Our target is the septation protein SpoVG, from the Bacteroidota/Chlorobiota group. The site combines strand residues, including F18, F42, Q49 and Y57, with loops, one running from lysine 7 to leucine 15 and others carrying K38, K54 and K55.

Here is the target sequence: MRVLNMKKFSGSNHLRAFFDVETTEEITIKGFKIADGKNGLFIAPPSDQDKNDKKKYWDKVKMPRELKEKLTTMALAEYEKLSG

And here is our starting binder, a 73-residue helical miniprotein: GNNGEERPNFYDIFMEMIRDLRSKVRRKARRGKISRREMREFESSLDSLERAADGGPSMDDFFRLSRIYEALQ

Co-folded model of the target and the binder:
Amino acid sequence: MRVLNMKKFSGSNHLRAFFDVETTEEITIKGFKIADGKNGLFIAPPSDQDKNDKKKYWDKVKMPRELKEKLTTMALAEYEKLSG
Amino acid sequence: GNNGEERPNFYDIFMEMIRDLRSKVRRKARRGKISRREMREFESSLDSLERAADGGPSMDDFFRLSRIYEALQ
Repeated sequence: MRVLNMKKFSGSNHLRAFFDVETTEEITIKGFKIADGKNGLFIAPPSDQDKNDKKKYWDKVKMPRELKEKLTTMALAEYEKLSG
Repeated sequence: GNNGEERPNFYDIFMEMIRDLRSKVRRKARRGKISRREMREFESSLDSLERAADGGPSMDDFFRLSRIYEALQ
């Protein structure tokens, strides 16, 4: 699993970056995000906005907790490289 | 959806950026940093992006908005 195409996002206090993920099966999933929440930076998968509630979103990708934690560590490490 | 994790409302983020950029465009025009024609062009772009966001802002919409942000730095 690899983090690809990390791009810093400018203009928001909450949305920090976009990135893509290549799985071990060589599938590229586009549109992951790094966001800043009350507990610090975290990742969000690509999602669709709800048709009837513009404030509700549905994830397009679901991951086991352990895999998501591993991806989070990898993505934040890549993000810090761009900042430093 | 994923209530076990913090999740920013991306529509609210997009709309906040629109509002902030409109304010910045108008301020820069008042200060003579951009022309009135440039101000109208920026506001027209922001209007178009605001309308496009009605169905949910796409990643491309966010990057278009970010490019306007960078142009106004």

Every structure and binding outcome here is a computational estimate, and none has been measured. Each variant is made from the best design so far, which we call the template. Edits always refer to binder residues.

We begin with E6→D + R7→Y, in the binder's opening loop. E6 lies against target G37, K38 and F42 and hydrogen-bonds to the K38 backbone, while R7 forms a salt bridge with target D59. Computationally, this variant binds comparably to the template, which stays. D6 pairs with target K38, and Y7 only grazes the surface, so one salt bridge may simply replace another.

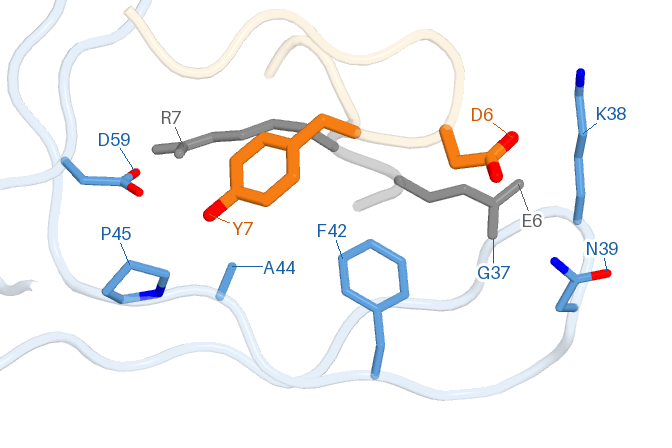
E6→D + R7→Y near target K38, F42 and D59, with old side chains gray, new ones orange and target residues blue. Here and below, any dashes link polar atoms that lie close in one sampled model; the text goes by what most predictions agree on, which may be fewer bonds.

Next is I13→N + F62→V. I13, in the first helix, touches target H14, and F62, in the third, rests on target F9, L15 and F18. Scoring suggests far poorer binding, with no reliable placement on the target. Both edits remove hydrophobic surface, a plausible cost, but we cannot separate them.

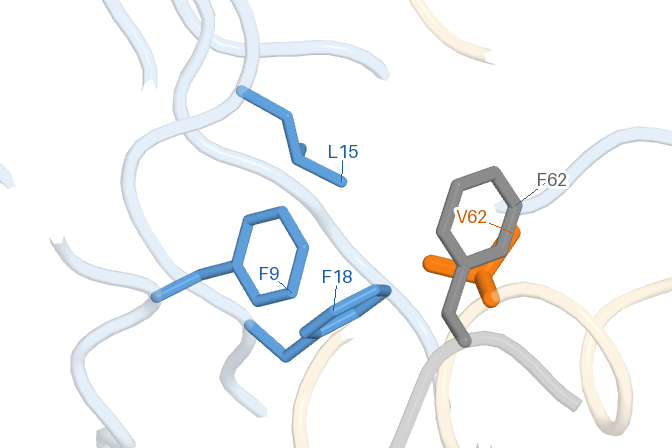
F62→V beside target F9, L15 and F18.

Now take D12→P + F63→Y. D12 forms a salt bridge with target K55, and F63 sits against target K7 and F18. The predicted binding call is greatly weakened, and the complex is uncertain. Proline removes a charge and may disturb the first helix, while tyrosine brings a hydroxyl to a greasy contact. Either could be responsible.

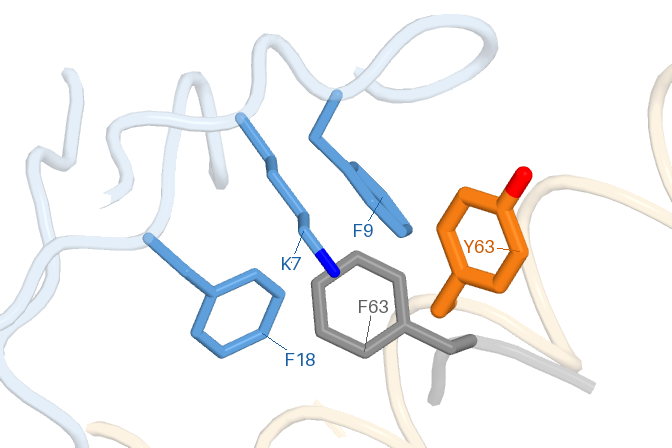
F63→Y beside target K7, F9 and F18.

Consider G1→N + F62→M. G1 has no lasting contact, and F62, as we saw, meets target F9, L15 and F18. In the computation, this variant compares favorably and becomes the template. N1 stays free, while M62 contacts target F9 and F18. Binder F10 picks up target L15, and binder E70 hydrogen-bonds to target S10. Flexible methionine may fit between the rings more easily, although the two edits are not separated.

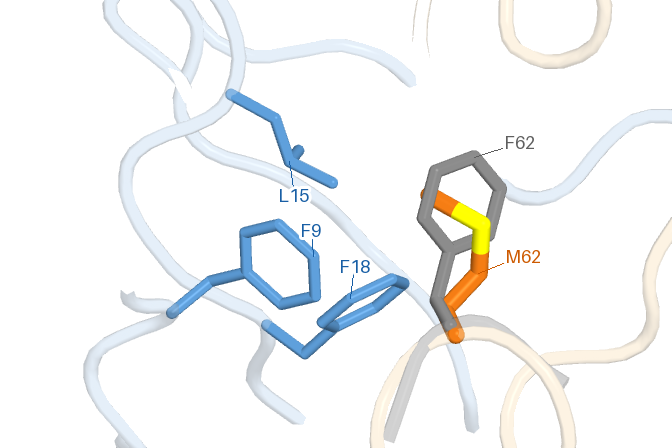
F62→M beside target F9, L15 and F18.

We turn to D54→E + S66→L. D54 pairs with target K54, and S66 touches target F9 while hydrogen-bonding to the backbone of target S10. Scoring points to much poorer binding, without a dependable pose. Leucine cannot make that side-chain hydrogen bond, though the longer acid at position 54 may also matter.

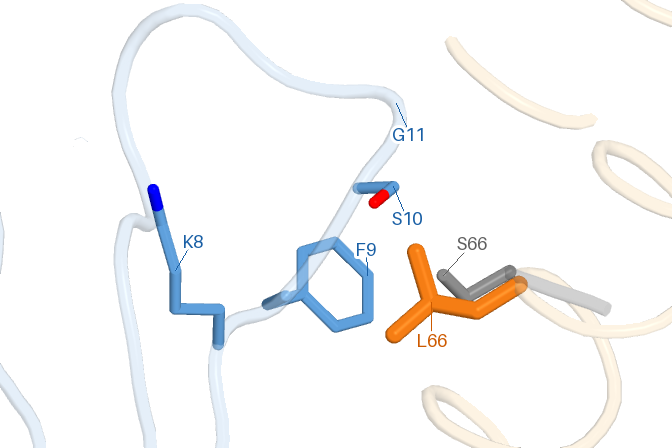
S66→L laid onto the template's pose, near target K8, F9, S10 and G11.

In E5→H + M17→K, we replace E5, which pairs with target K68, and M17, which lies on target F9 and G11. The call is for greatly weakened predicted binding, and no convincing complex emerges. Perhaps a charge is unwelcome against target F9, but a salt bridge is removed at the same time.

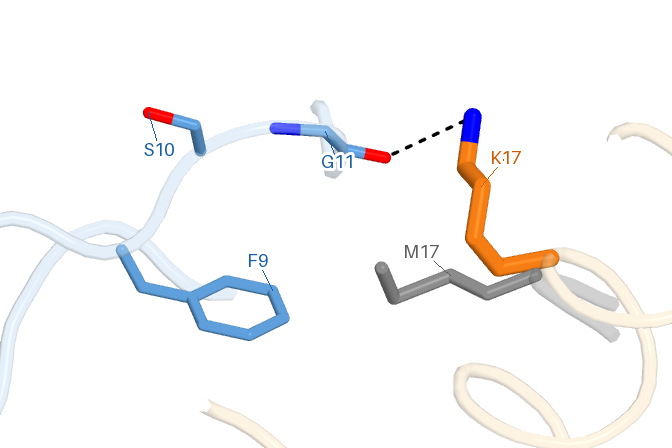
M17→K beside target F9, S10 and G11.

Then comes F10→Y + Y11→D + F63→E. F10 touches target L15, K33 and Y57. Y11 lies against target K54, and its backbone hydrogen-bonds to target Y57. F63 covers target K7, F9 and F18. Computationally, this variant binds very unfavorably compared with the template and has no trustworthy pose. Turning two aromatic contacts into acids probably costs packing, though no single edit can be blamed.

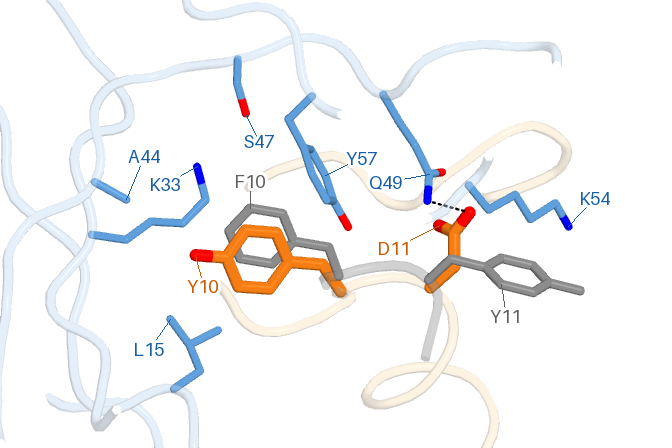
F10→Y + Y11→D near target L15, K33, K54 and Y57.

Now we try E6→A + R7→Y + Y69→H. E6 contacts target F42 and the K38 backbone, R7 pairs with target D59, and Y69 lies over target S10 and G11. Scoring suggests better binding, so all three edits enter the template. A6 makes no lasting contact, Y7 rests on target P45, and H69 keeps tyrosine's partners. Binder N9, F10 and Y11 gain contacts with target Y57, F18 and K55, respectively, while the salt bridge to target K54 is lost. The binder may be settling differently, but the credit belongs to the combination.

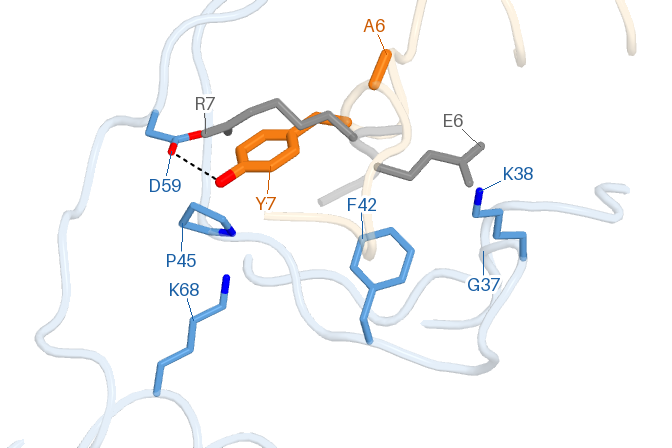
E6→A + R7→Y near target K38, F42, P45 and D59.

Here is S66→Y on its own, replacing the serine that touches target F9 and bonds to the S10 backbone. Predicted binding is greatly weakened relative to the template, and the placement becomes unreliable. A large ring probably cannot fit where the helix runs so close to the target loop.

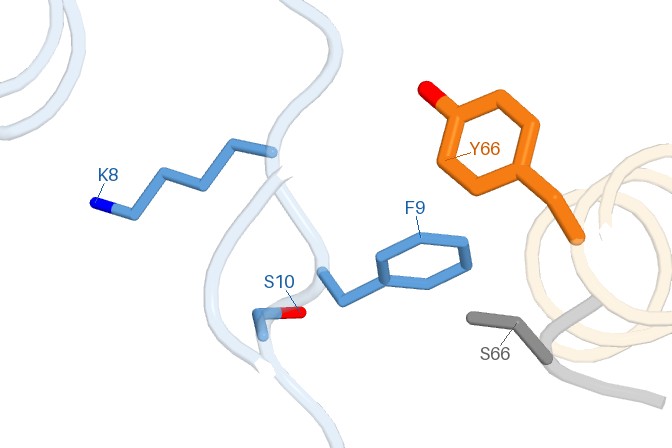
S66→Y beside target K8, F9 and S10.

Next we have E5→L + M59→F + F63→L. E5 now has no stable partner, M59 rests on target F18, and F63 meets target K7, F9 and F18. The computed binding compares very unfavorably, with no well-defined complex. Both helix positions remain hydrophobic, so shape may matter as well as greasiness, although the edits are not isolated.

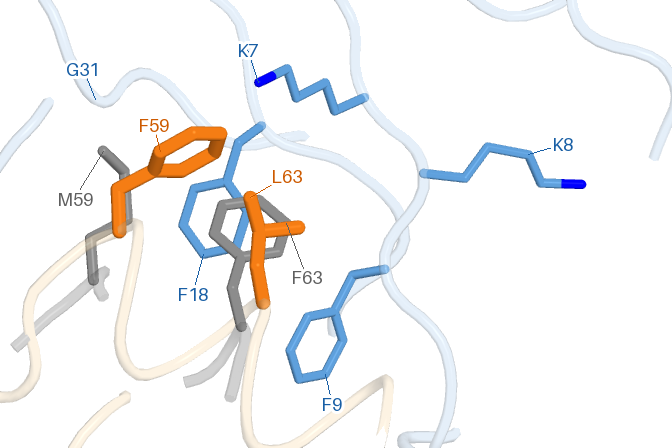
M59→F + F63→L near target K7, F9, F18 and G31.

Take N3→E + N9→F + F10→L. N3 is free, N9 touches target K55 and Y57, and F10 touches target F18, K33 and Y57. Scoring indicates poorer binding. E3 reaches target K56, but F9 on the binder only brushes its neighbors, and L10 keeps just target K33. Binder P8 also leaves target A35 and F42. Looser packing here may outweigh a restored salt bridge to target K54.

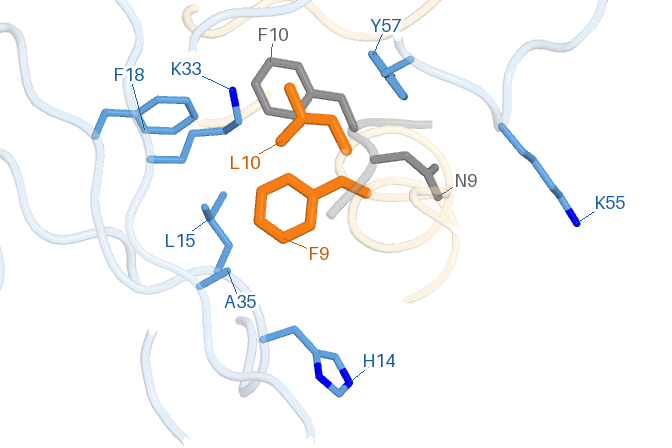
N9→F + F10→L near target F18, K33, K55 and Y57.

With S66→Q, we again replace the serine facing target F9 and S10. The predicted call is weakened binding. Q66 keeps serine's contacts and even adds a hydrogen bond to target S10, yet binder E70 loses its packing there and binder P8 leaves target F42. Glutamine may preserve the polar bonding while its length nudges the binder out of position.

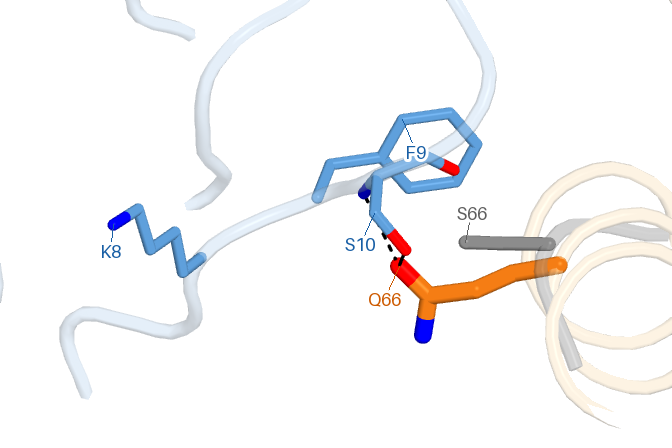
S66→Q beside target K8, F9 and S10.

Now consider F10→P, at the start of the first helix, where phenylalanine touches target F18, K33 and Y57. Computationally, the variant binds favorably compared with the template, and we carry it forward. Of those three partners, P10 retains only Y57. Binder P8 moves from target A35 and F42 to H14, and binder D54 regains its salt bridge with target K54. Proline often suits a helix's first turn, so the benefit may come from backbone shape.

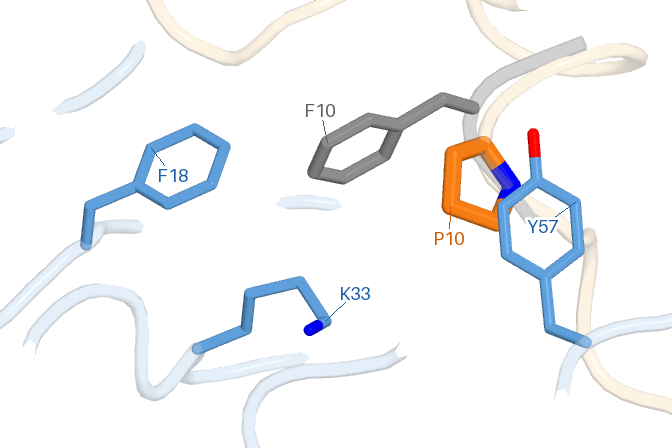
F10→P beside target F18, K33 and Y57.

N2→S shortens a residue that now rests on target F42. Scoring suggests essentially unchanged binding, and the template stays. S2 lets go, but binder N1 takes over the contact, which may explain the tolerance.

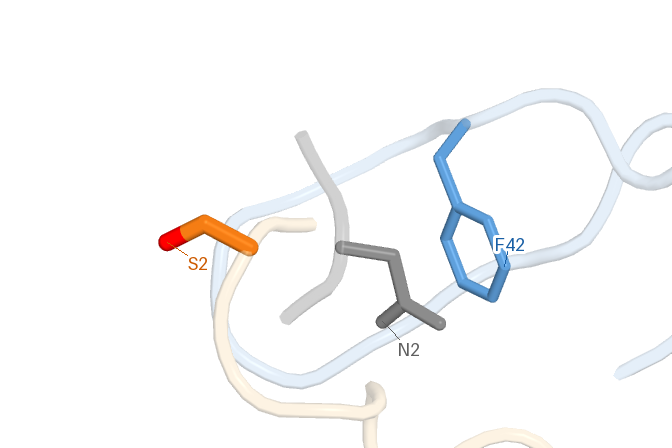
N2→S beside target F42.

Then we have A6→D + G55→H + M59→P. A6 is free, G55 grazes target Q49, and M59 lies on target F18. The modelled binding call is weakened. D6 reaches target K38, H55 still only grazes Q49, and P59 still touches F18. Those contacts do not explain the decline, though replacing glycine and introducing proline could both alter the backbone.

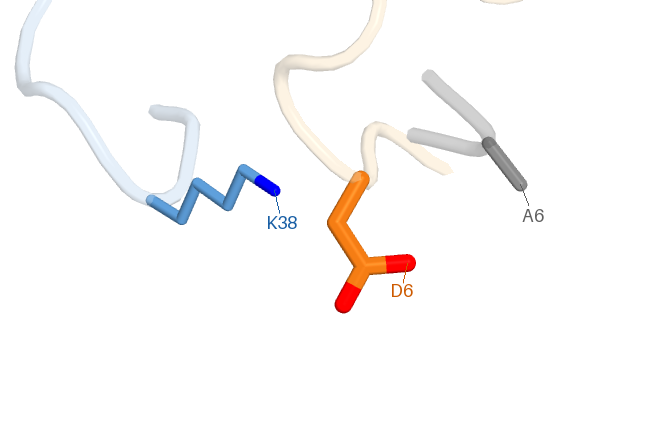
A6→D beside target K38.

E38→Q removes a charge from the second helix, at a position with no lasting target contact. In the computation, it binds comparably to the template and is not kept. Q38 is also clear of the target, which probably accounts for the indifference.

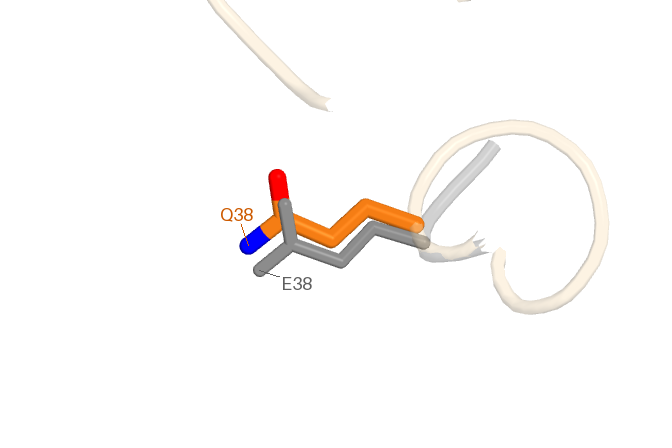
E38→Q, with no target residue close enough to be drawn.

I13→Y changes a residue that only brushes target S12, H14 and L15. Scoring suggests far poorer binding, and the pose is no longer dependable. A light contact need not mean spare room: tyrosine may crowd the target loop or upset the binder's own packing.

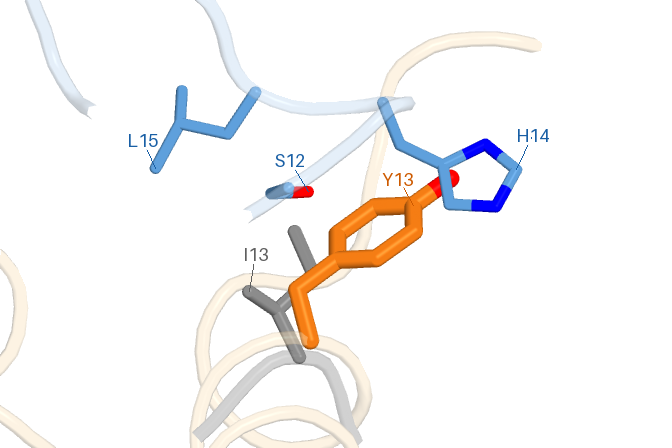
I13→Y beside target S12, H14 and L15.

Next is N2→S + D20→N + M59→P. N2 touches target F42, D20 has no stable partner, and M59 rests on target F18. Predicted binding is greatly weakened relative to the template. S2 and N20 make no lasting contact, while P59 stays on F18. Since N2→S alone is neutral, suspicion falls on the other edits or their combination.

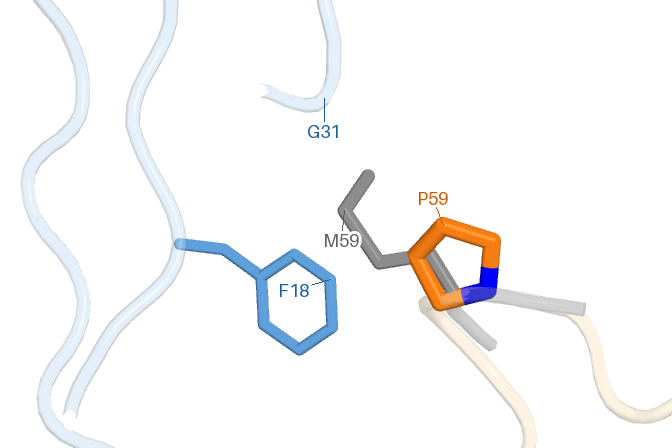
M59→P beside target F18 and G31, in the variant with N2→S + D20→N.

Now take N2→S + M59→P, replacing the same contacts with target F42 and F18 while leaving binder D20 alone. Computationally, this variant binds much less favorably than the template. S2 is free and P59 still touches F18, but the pose shifts, moving binder P8 from target H14 to A35. The decline therefore does not need D20→N, and proline is the likely cause, perhaps because it cannot match methionine's reach or alters the third helix.

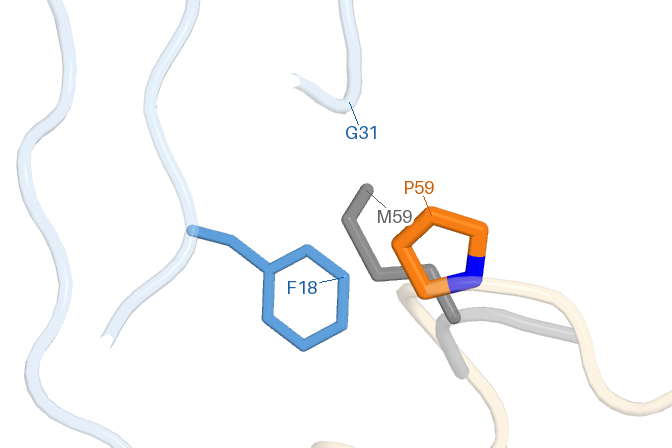
M59→P beside target F18 and G31, in the variant with N2→S.

Our best design thus carries G1→N + E6→A + R7→Y + F10→P + F62→M + Y69→H. It is predicted to bind far better than the start, and its modelled interface is confident.

Here is its sequence: NNNGEAYPNPYDIFMEMIRDLRSKVRRKARRGKISRREMREFESSLDSLERAADGGPSMDDMFRLSRIHEALQ

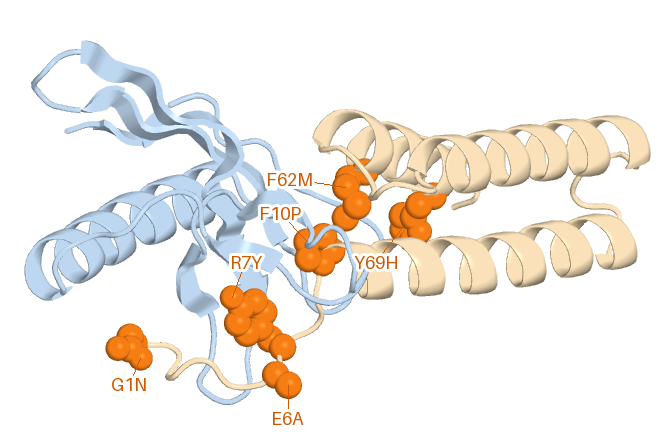
The final complex, with the target pale blue, the binder pale orange and side chains that differ from the start as orange spheres.

So what does this target want? The predictions favor hydrophobic side chains around target F9 and F18, supplied by binder M17, M59, M62 and F63. Along the target's S10 and G11, they favor a small, polar serine at binder position 66, with H69 and E70 alongside. At target Y57, they favor proline at binder position 10, flanked by N9 and Y11. Two binder acids, D12 and D54, complete the modelled interface by pairing with target K55 and K54, respectively.

On the binder, the predictions argue most directly against enlarging S66 or putting tyrosine at position 13, and consistently against proline at 59. Variants that put charge at 17 or 63, valine at 62, or otherwise replace F63 also fare poorly in the models, though always alongside other edits. Positions 2 and 38 tolerate mild polar changes. Above all, the predictions favor side chains that fit, even when that means giving up a contact.